Q: The target is the nucleoid-associated protein Psyc_0793: MNIQALMQQAQTMQKKVEANVENAKKDLANKEVHAEAGSGLVKVTMTGRHVVKRLTIDPSLLEDEPDMIEDLIAAAINDAVRQADELYETTMAGATSGMGLPPGMQGMF

The starting binder is: SDLYLKVYADIELKSGSPEELGRIIERALRKVPISNGVEVPDDFSIIVEAHLYVKDADGNRWHIDVSRGRIERLN

Modelled complex:
């Protein structure tokens, strides 16, 4: 195997990783996670790119103390973010699999 | 600056005002953690943009731009 063939193979692999990562980011924008807080009083639908598509607040909660409402909304959004981050990690691991990258480096894209 | 967290929500109010709802949502968004336990690089900025479309108890429809503090009646 000559040096030029190795360099071309590395370049081709890098371009494949870049394409896979770009496609994975597009896929993440179309994937959704669902979170809730307060036994369903707040429900959040969020994409894998952290866009809240829907926020549902039970009308009974809106009559409660403002701090309670704020805490439950924040809790639901935080859980959605956690799920979206897990989805991101899984999706990026698939996009970079077979490259021999450490898990921490996969998130660098 | 790019936005990492975008909120688009359709909300039906049974009671209370669109203005109070906007303040509650704004405060709730401030409580959301920005990093997932990883240090945020110095050249990294996070902006939250939130647009609420609210139908109040009287059937009026409102748009609330939480980031800019604007409330606009739509009907």
């Amino acid at each position: 195997m000559n040096i030029q063939a190795l360099m071309q193979q590395a370049q081709t692999m890098q371009k494949k990783v870049e394409a896979n990562v770009e496609n994975a980011k597009k896929d993440l924008a179309n994937k959704e996670v669902h979170a809730e807080a307060g036994s369903g009083l707040v429900k959040v639908t969020m994409t894998g790119r952290h866009v809240v598509k829907r926020l549902t607040i039970d009308p009974s909660l809106l009559e409660d103390e403002p701090d309670m409402i704020e805490d439950l909304i924040a809790a639901a959004i935080n859980d959605a973010v956690r799920q979206a981050d897990e989805l991101y990690e899984t999706t990026m691991a698939g996009a970079t699999s077979g490259m021999g990258l450490p898990p921490g480096m996969q998130g660098m894209f | 600056s790019d936005l990492y967290l975008k909120v688009y929500a359709d909300i039906e109010l049974k009671s209370g005002s669109p203005e109070e709802l906007g303040r509650i949502i704004e405060r709730a968004l401030r409580k959301v953690p920005i990093s997932n336990g990883v240090e945020v690089p110095d050249d990294f900025s996070i902006i939250v943009e939130a647009h609420l479309y609210v139908k109040d108890a009287d059937g009026n429809r409102w748009h609330i731009d939480v980031s800019r503090g604007r409330i606009e009646r739509l009907n």

All structures and binding outcomes here are computed rather than measured.

Does V7P/Y8R/P33A gain or lose affinity compared with the starting design?

A: It loses predicted affinity. In the binder's first strand, V7 rests against target V52 and Y8 hydrogen-bonds to it, backbone to backbone; in the helix, P33 meets target N78. The variant has no reliable pose. Proline lacks a backbone NH and may disrupt the strand, though the edits aren't separated.

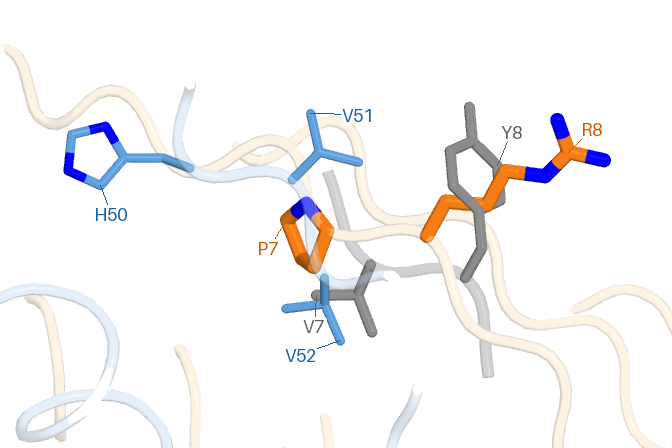
Y8R and V7P near target H50, V51 and V52, with old side chains gray, new ones orange and the target blue. These views use one predicted model apiece and draw its polar contacts as dashes; a bond that most other predictions lack is treated as absent in the text.

Q: What is the impact of E12S/A28V/L29A on binding strength?

A: Predicted strength decreases. Strand residue E12 grazes target L62, while helix residues A28 and L29 face target E70, I73 and I77. The variant's placement is uncertain; valine may crowd the space where A28 fits.

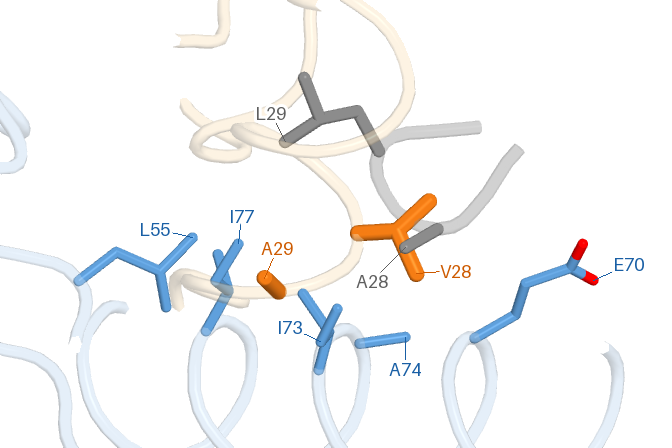
A28V and L29A, overlaid on the earlier pose, near target E70, I73 and I77.

Q: How does E20R change binding?

A: It boosts predicted binding and becomes the running best. In the binder's helix, E20 has no lasting target contact, whereas arginine hydrogen-bonds to the backbone of target L62. Its long, positive side chain probably suits this acidic stretch of the target.

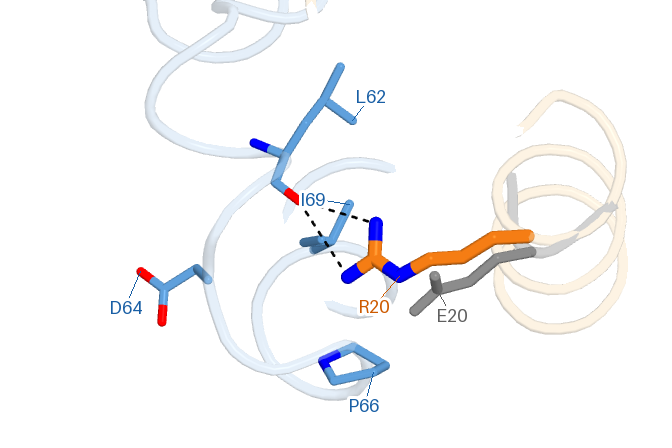
E20R near target L62, D64, P66 and I69.

Q: Can L5M/A9L/A28V out-bind the running best?

A: No, it is predicted to fall far short. Strand residues L5 and A9 touch target H50 and L55, and A28 nestles against target E70 and I73. No dependable pose emerges, perhaps because larger replacements for the alanines hold the binder away.

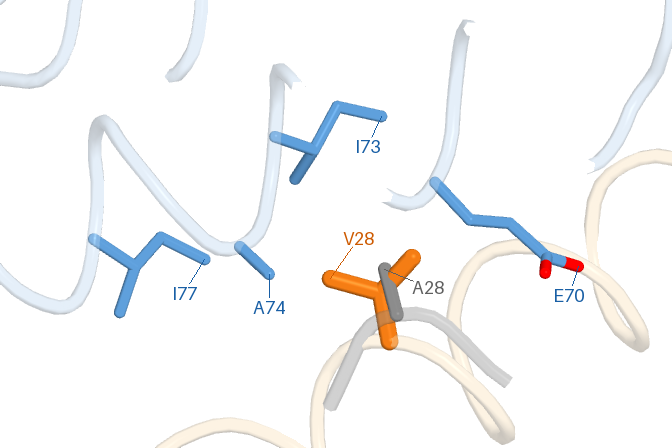
A28V near target E70, I73, A74 and I77.

Q: Does Y8N/K14E/N36F gain or lose affinity?

A: It loses affinity in the model. Y8 lies against target V51 and pairs with target V52, loop residue K14 meets target P59, and helix residue N36 brushes target N78. The variant cannot be placed reliably, so no single edit can be blamed.

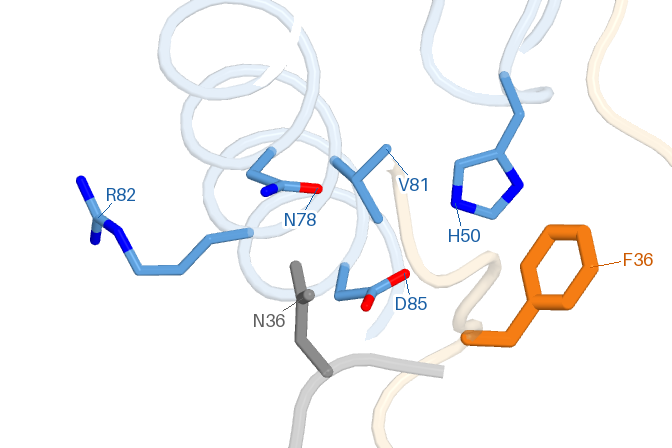
N36F, overlaid on the earlier pose, near target N78, V81 and R82.

Q: What is the impact of L21I/V66L?

A: Computed binding strength increases, and both edits carry forward. Binder helix position 21 skims target L62 before and after, and loop position 66 makes no regular target contact either way. The contacts don't explain the gain.

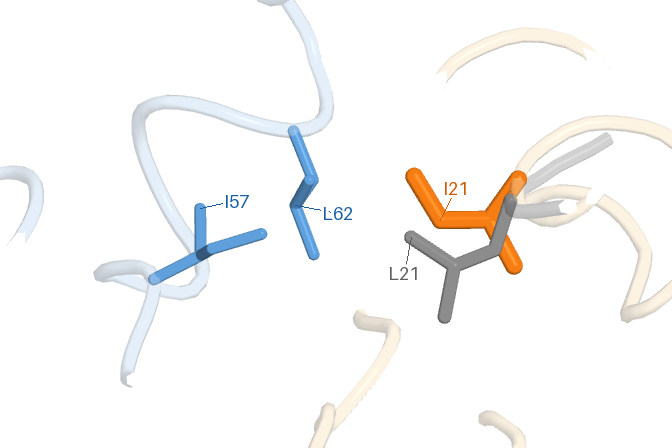
L21I near target I57 and L62.

Q: How does I21Q/R27I change binding?

A: It sharply erodes predicted binding. In the binder's helix, I21 lightly touches target L62, and R27 forms a salt bridge with target E70. The new pose is unresolved, but isoleucine cannot supply that charge, and glutamine makes a hydrophobic position polar.

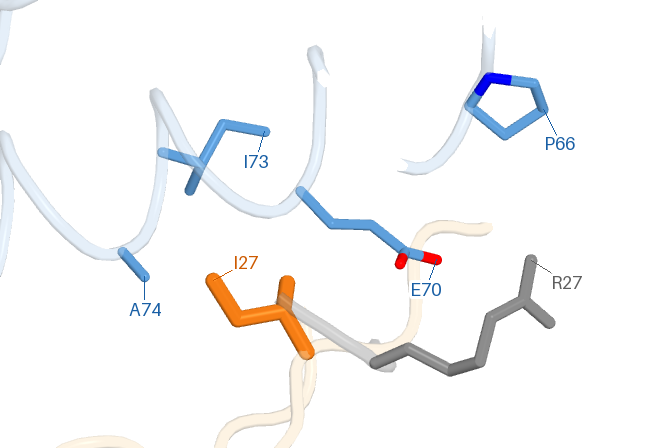
R27I near target P66, E70 and I73.

Q: Can D10W/S15W/I24V out-bind the running best?

A: No, the model puts it far behind. Strand residue D10 has a salt bridge to target R54 and a backbone hydrogen bond to target L55; tryptophan keeps neither. Loop residue W15 makes fuller contact than serine around target L62 and E63, and helix residue V24 still meets target I69. The losses at D10 probably outweigh the added packing.

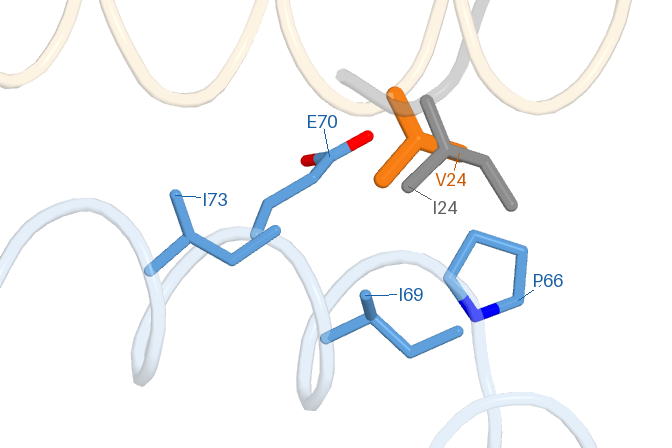
I24V near target P66, I69 and I73.

Q: Does I11V/I34E/A57K gain or lose affinity?

A: It gains a great deal of predicted affinity and becomes the running best. Strand position 11 still only grazes target I57 and L62, and neither helix position 34 nor loop position 57 holds a target contact. Elsewhere, binder N36 gains a hydrogen bond to target N78, and binder K31 shifts its packing from target E70 to A74. The helix may sit better, but no edit can be singled out.

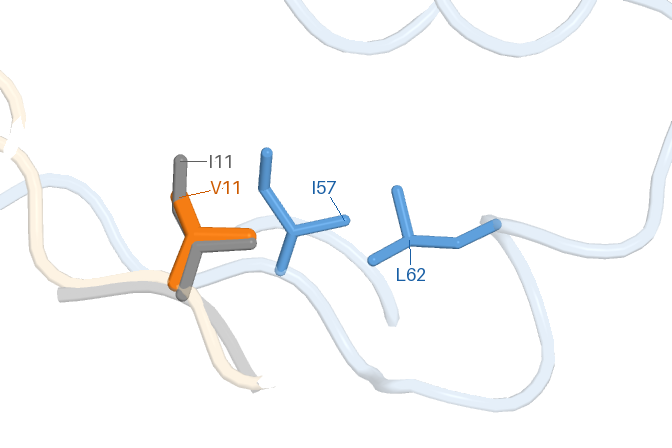
I11V near target I57 and L62.

Q: What is the impact of K6R/A9I/L13A?

A: Predicted strength drops steeply. Along the binder's strand, K6 pairs with the backbone of target H50 and V52, A9 fits against target L55, and L13 brushes target L62. The variant's pose is unreliable. Isoleucine, like leucine earlier, may be too bulky at position 9.

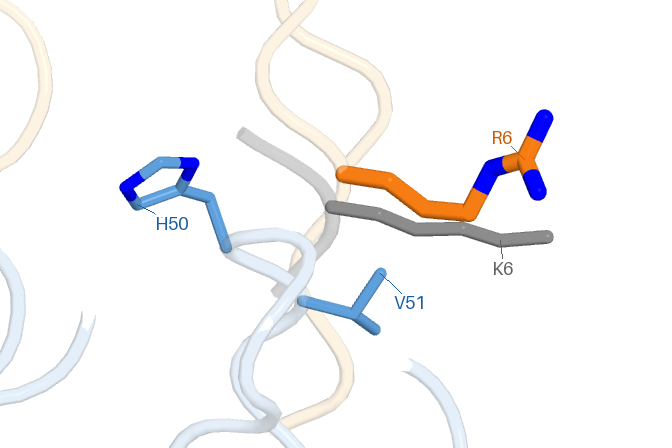
K6R near target H50 and V51.

Q: How does L5F/Y8W/K31E change binding?

A: It badly erodes modelled binding. Binder L5 skims target residues including I77, Y8 pairs with target V52 and L55, and K31 forms salt bridges with target E70 and D71. No convincing pose remains; glutamate would plausibly be repelled by those acids.

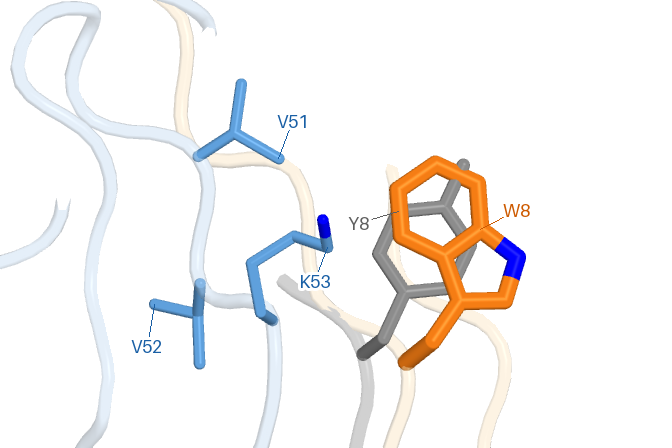
Y8W near target V51, V52 and K53.

Q: Can I47S out-bind the running best?

A: No, it is predicted to trail by far. Neither side chain at this binder loop position engages the target, yet binder K31 slips from target A74 back to E70. Losing a hydrophobic side chain may loosen the binder's fold.

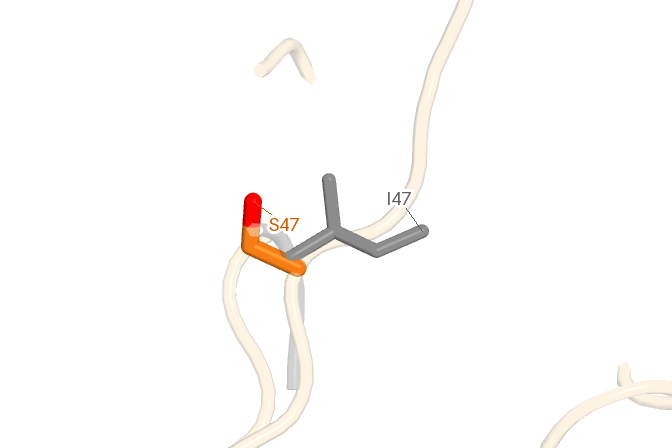
I47S, with no target residue close enough to draw.

Q: Does E12S/L13M/R27K gain or lose affinity?

A: It loses much of its predicted affinity. Strand positions 12 and 13 keep their light touch on target L62. Binder K27 still lies against target E70 but lacks arginine's salt bridge, and binder D10 loses its backbone bond to target L55. Positive charge alone may not suffice at position 27.

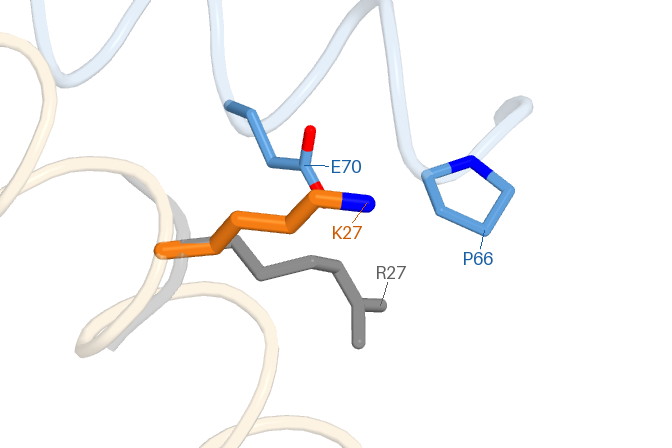
R27K near target P66 and E70.

Q: What is the impact of S17D?

A: Computed strength decreases greatly. Neither residue in this binder loop holds a target contact, but backbone bonds vanish between binder K6 and target H50, and from binder Y8 and D10 to target L55. The effect appears indirect.

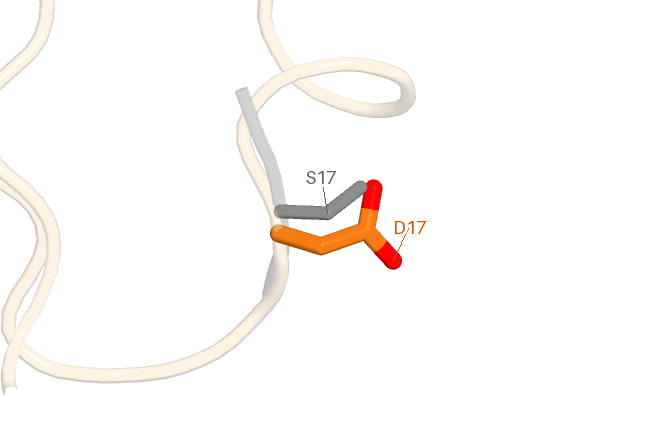
S17D, with no target residue in range.

Q: How does H51N change binding?

A: It strongly erodes predicted binding. This position in the binder's second strand has no stable target contact before or after. Still, binder K6 loses its backbone bond to target H50, and K31 leaves target A74. The histidine may help support the binding face.

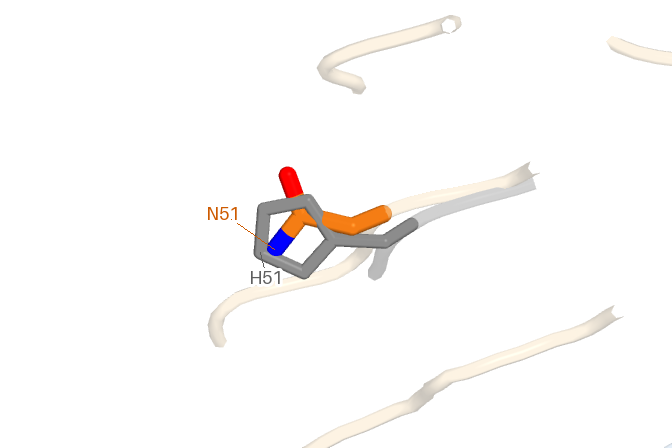
H51N, with no target residue nearby.

Q: Can V7I/E12D/L29V out-bind the running best?

A: No, it falls well short in the prediction. Binder I7 gives up valine's packing against target V52 and merely grazes L55, while the shorter D12 and V29 lose faint contacts. Binder Y8 and D10 lose their backbone bonds to target L55, and K31 moves from target A74 to E70. Even conservative edits seem able to unsettle the pairing.

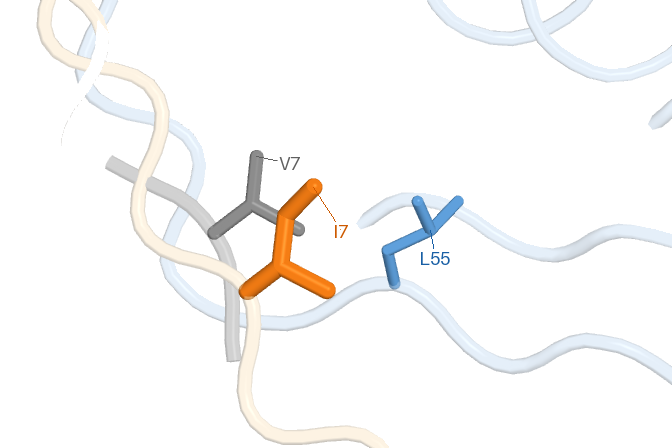
V7I near target L55, with the old binder overlaid on the new pose.

Q: Does G22A gain or lose affinity?

A: It loses predicted affinity heavily. Neither residue at this helix position engages the target. Binder K31 gains packing with target E70, and V32 a backbone hydrogen bond to target N78. However, binder I24 leaves target P66, and Y8 and D10 come unpaired from target L55. The added methyl may shift the helix against the strand.

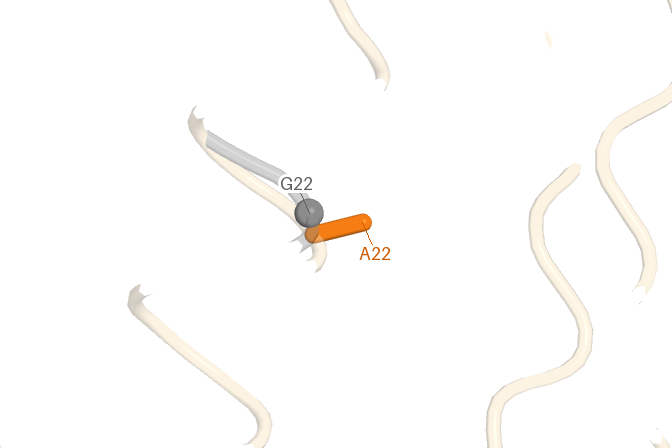
G22A, with no target residue close enough to show.

Q: What is the impact of Y4E/V7H/K14S?

A: Expected binding strength falls sharply. Loop residues Y4 and K14 touch target H50 and P59 respectively, and strand residue V7 rests against target V52. The variant has no trustworthy pose; histidine may be too large and polar for that hydrophobic contact.

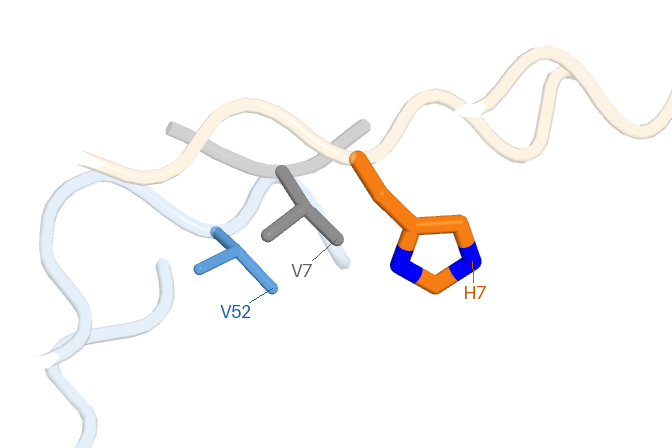
V7H near target V52.

Q: Which design is best overall?

A: The one carrying I11V/E20R/L21I/I34E/A57K/V66L, which has a confidently modelled interface and is predicted to bind far better than the start: SDLYLKVYADVELKSGSPERIGRIIERALRKVPESNGVEVPDDFSIIVEAHLYVKDKDGNRWHIDLSRGRIERLN

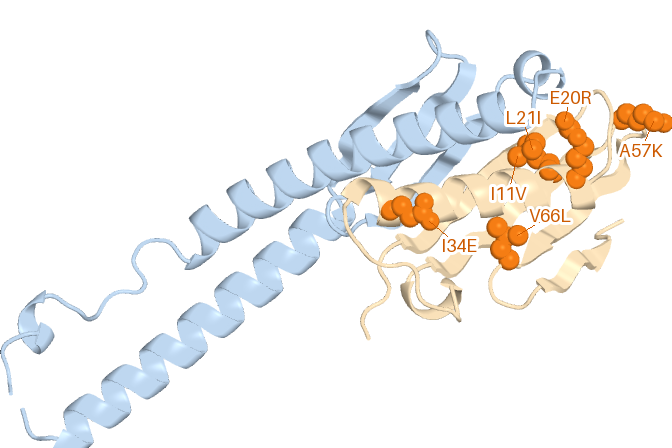
The final complex, with the target pale blue, the binder pale orange and side chains that differ from the start as orange spheres.

Q: What does this target want from a binder?

A: The predictions favor a strand paired with the target's strand, beside a helix that covers its hydrophobic surface and complements its acids. Binder K6, Y8 and D10 make backbone bonds to target H50, V52 and L55. Compact, hydrophobic V7 and A9 fit against target V52 and L55, and acidic D10 meets target R54. In the following loop, K14 meets target P59 and S15 hydrogen-bonds to target E63.

On the binder's helix, they favor R20 for the backbone of target L62, R27 for target E70, and K31 for target E70 and D71. Hydrophobic I24, small A28 and V32 cover target I69, I73 and I77, while polar S35 and N36 hydrogen-bond to target N78.

They disfavor proline in the strand, extra bulk at binder positions 7, 9 and 28, and replacing D10, R27 or K31, although those lessons come from combined edits. Single edits show that binder S17, G22, I47 and H51 also matter to the predicted binding, despite making no lasting contact with the target.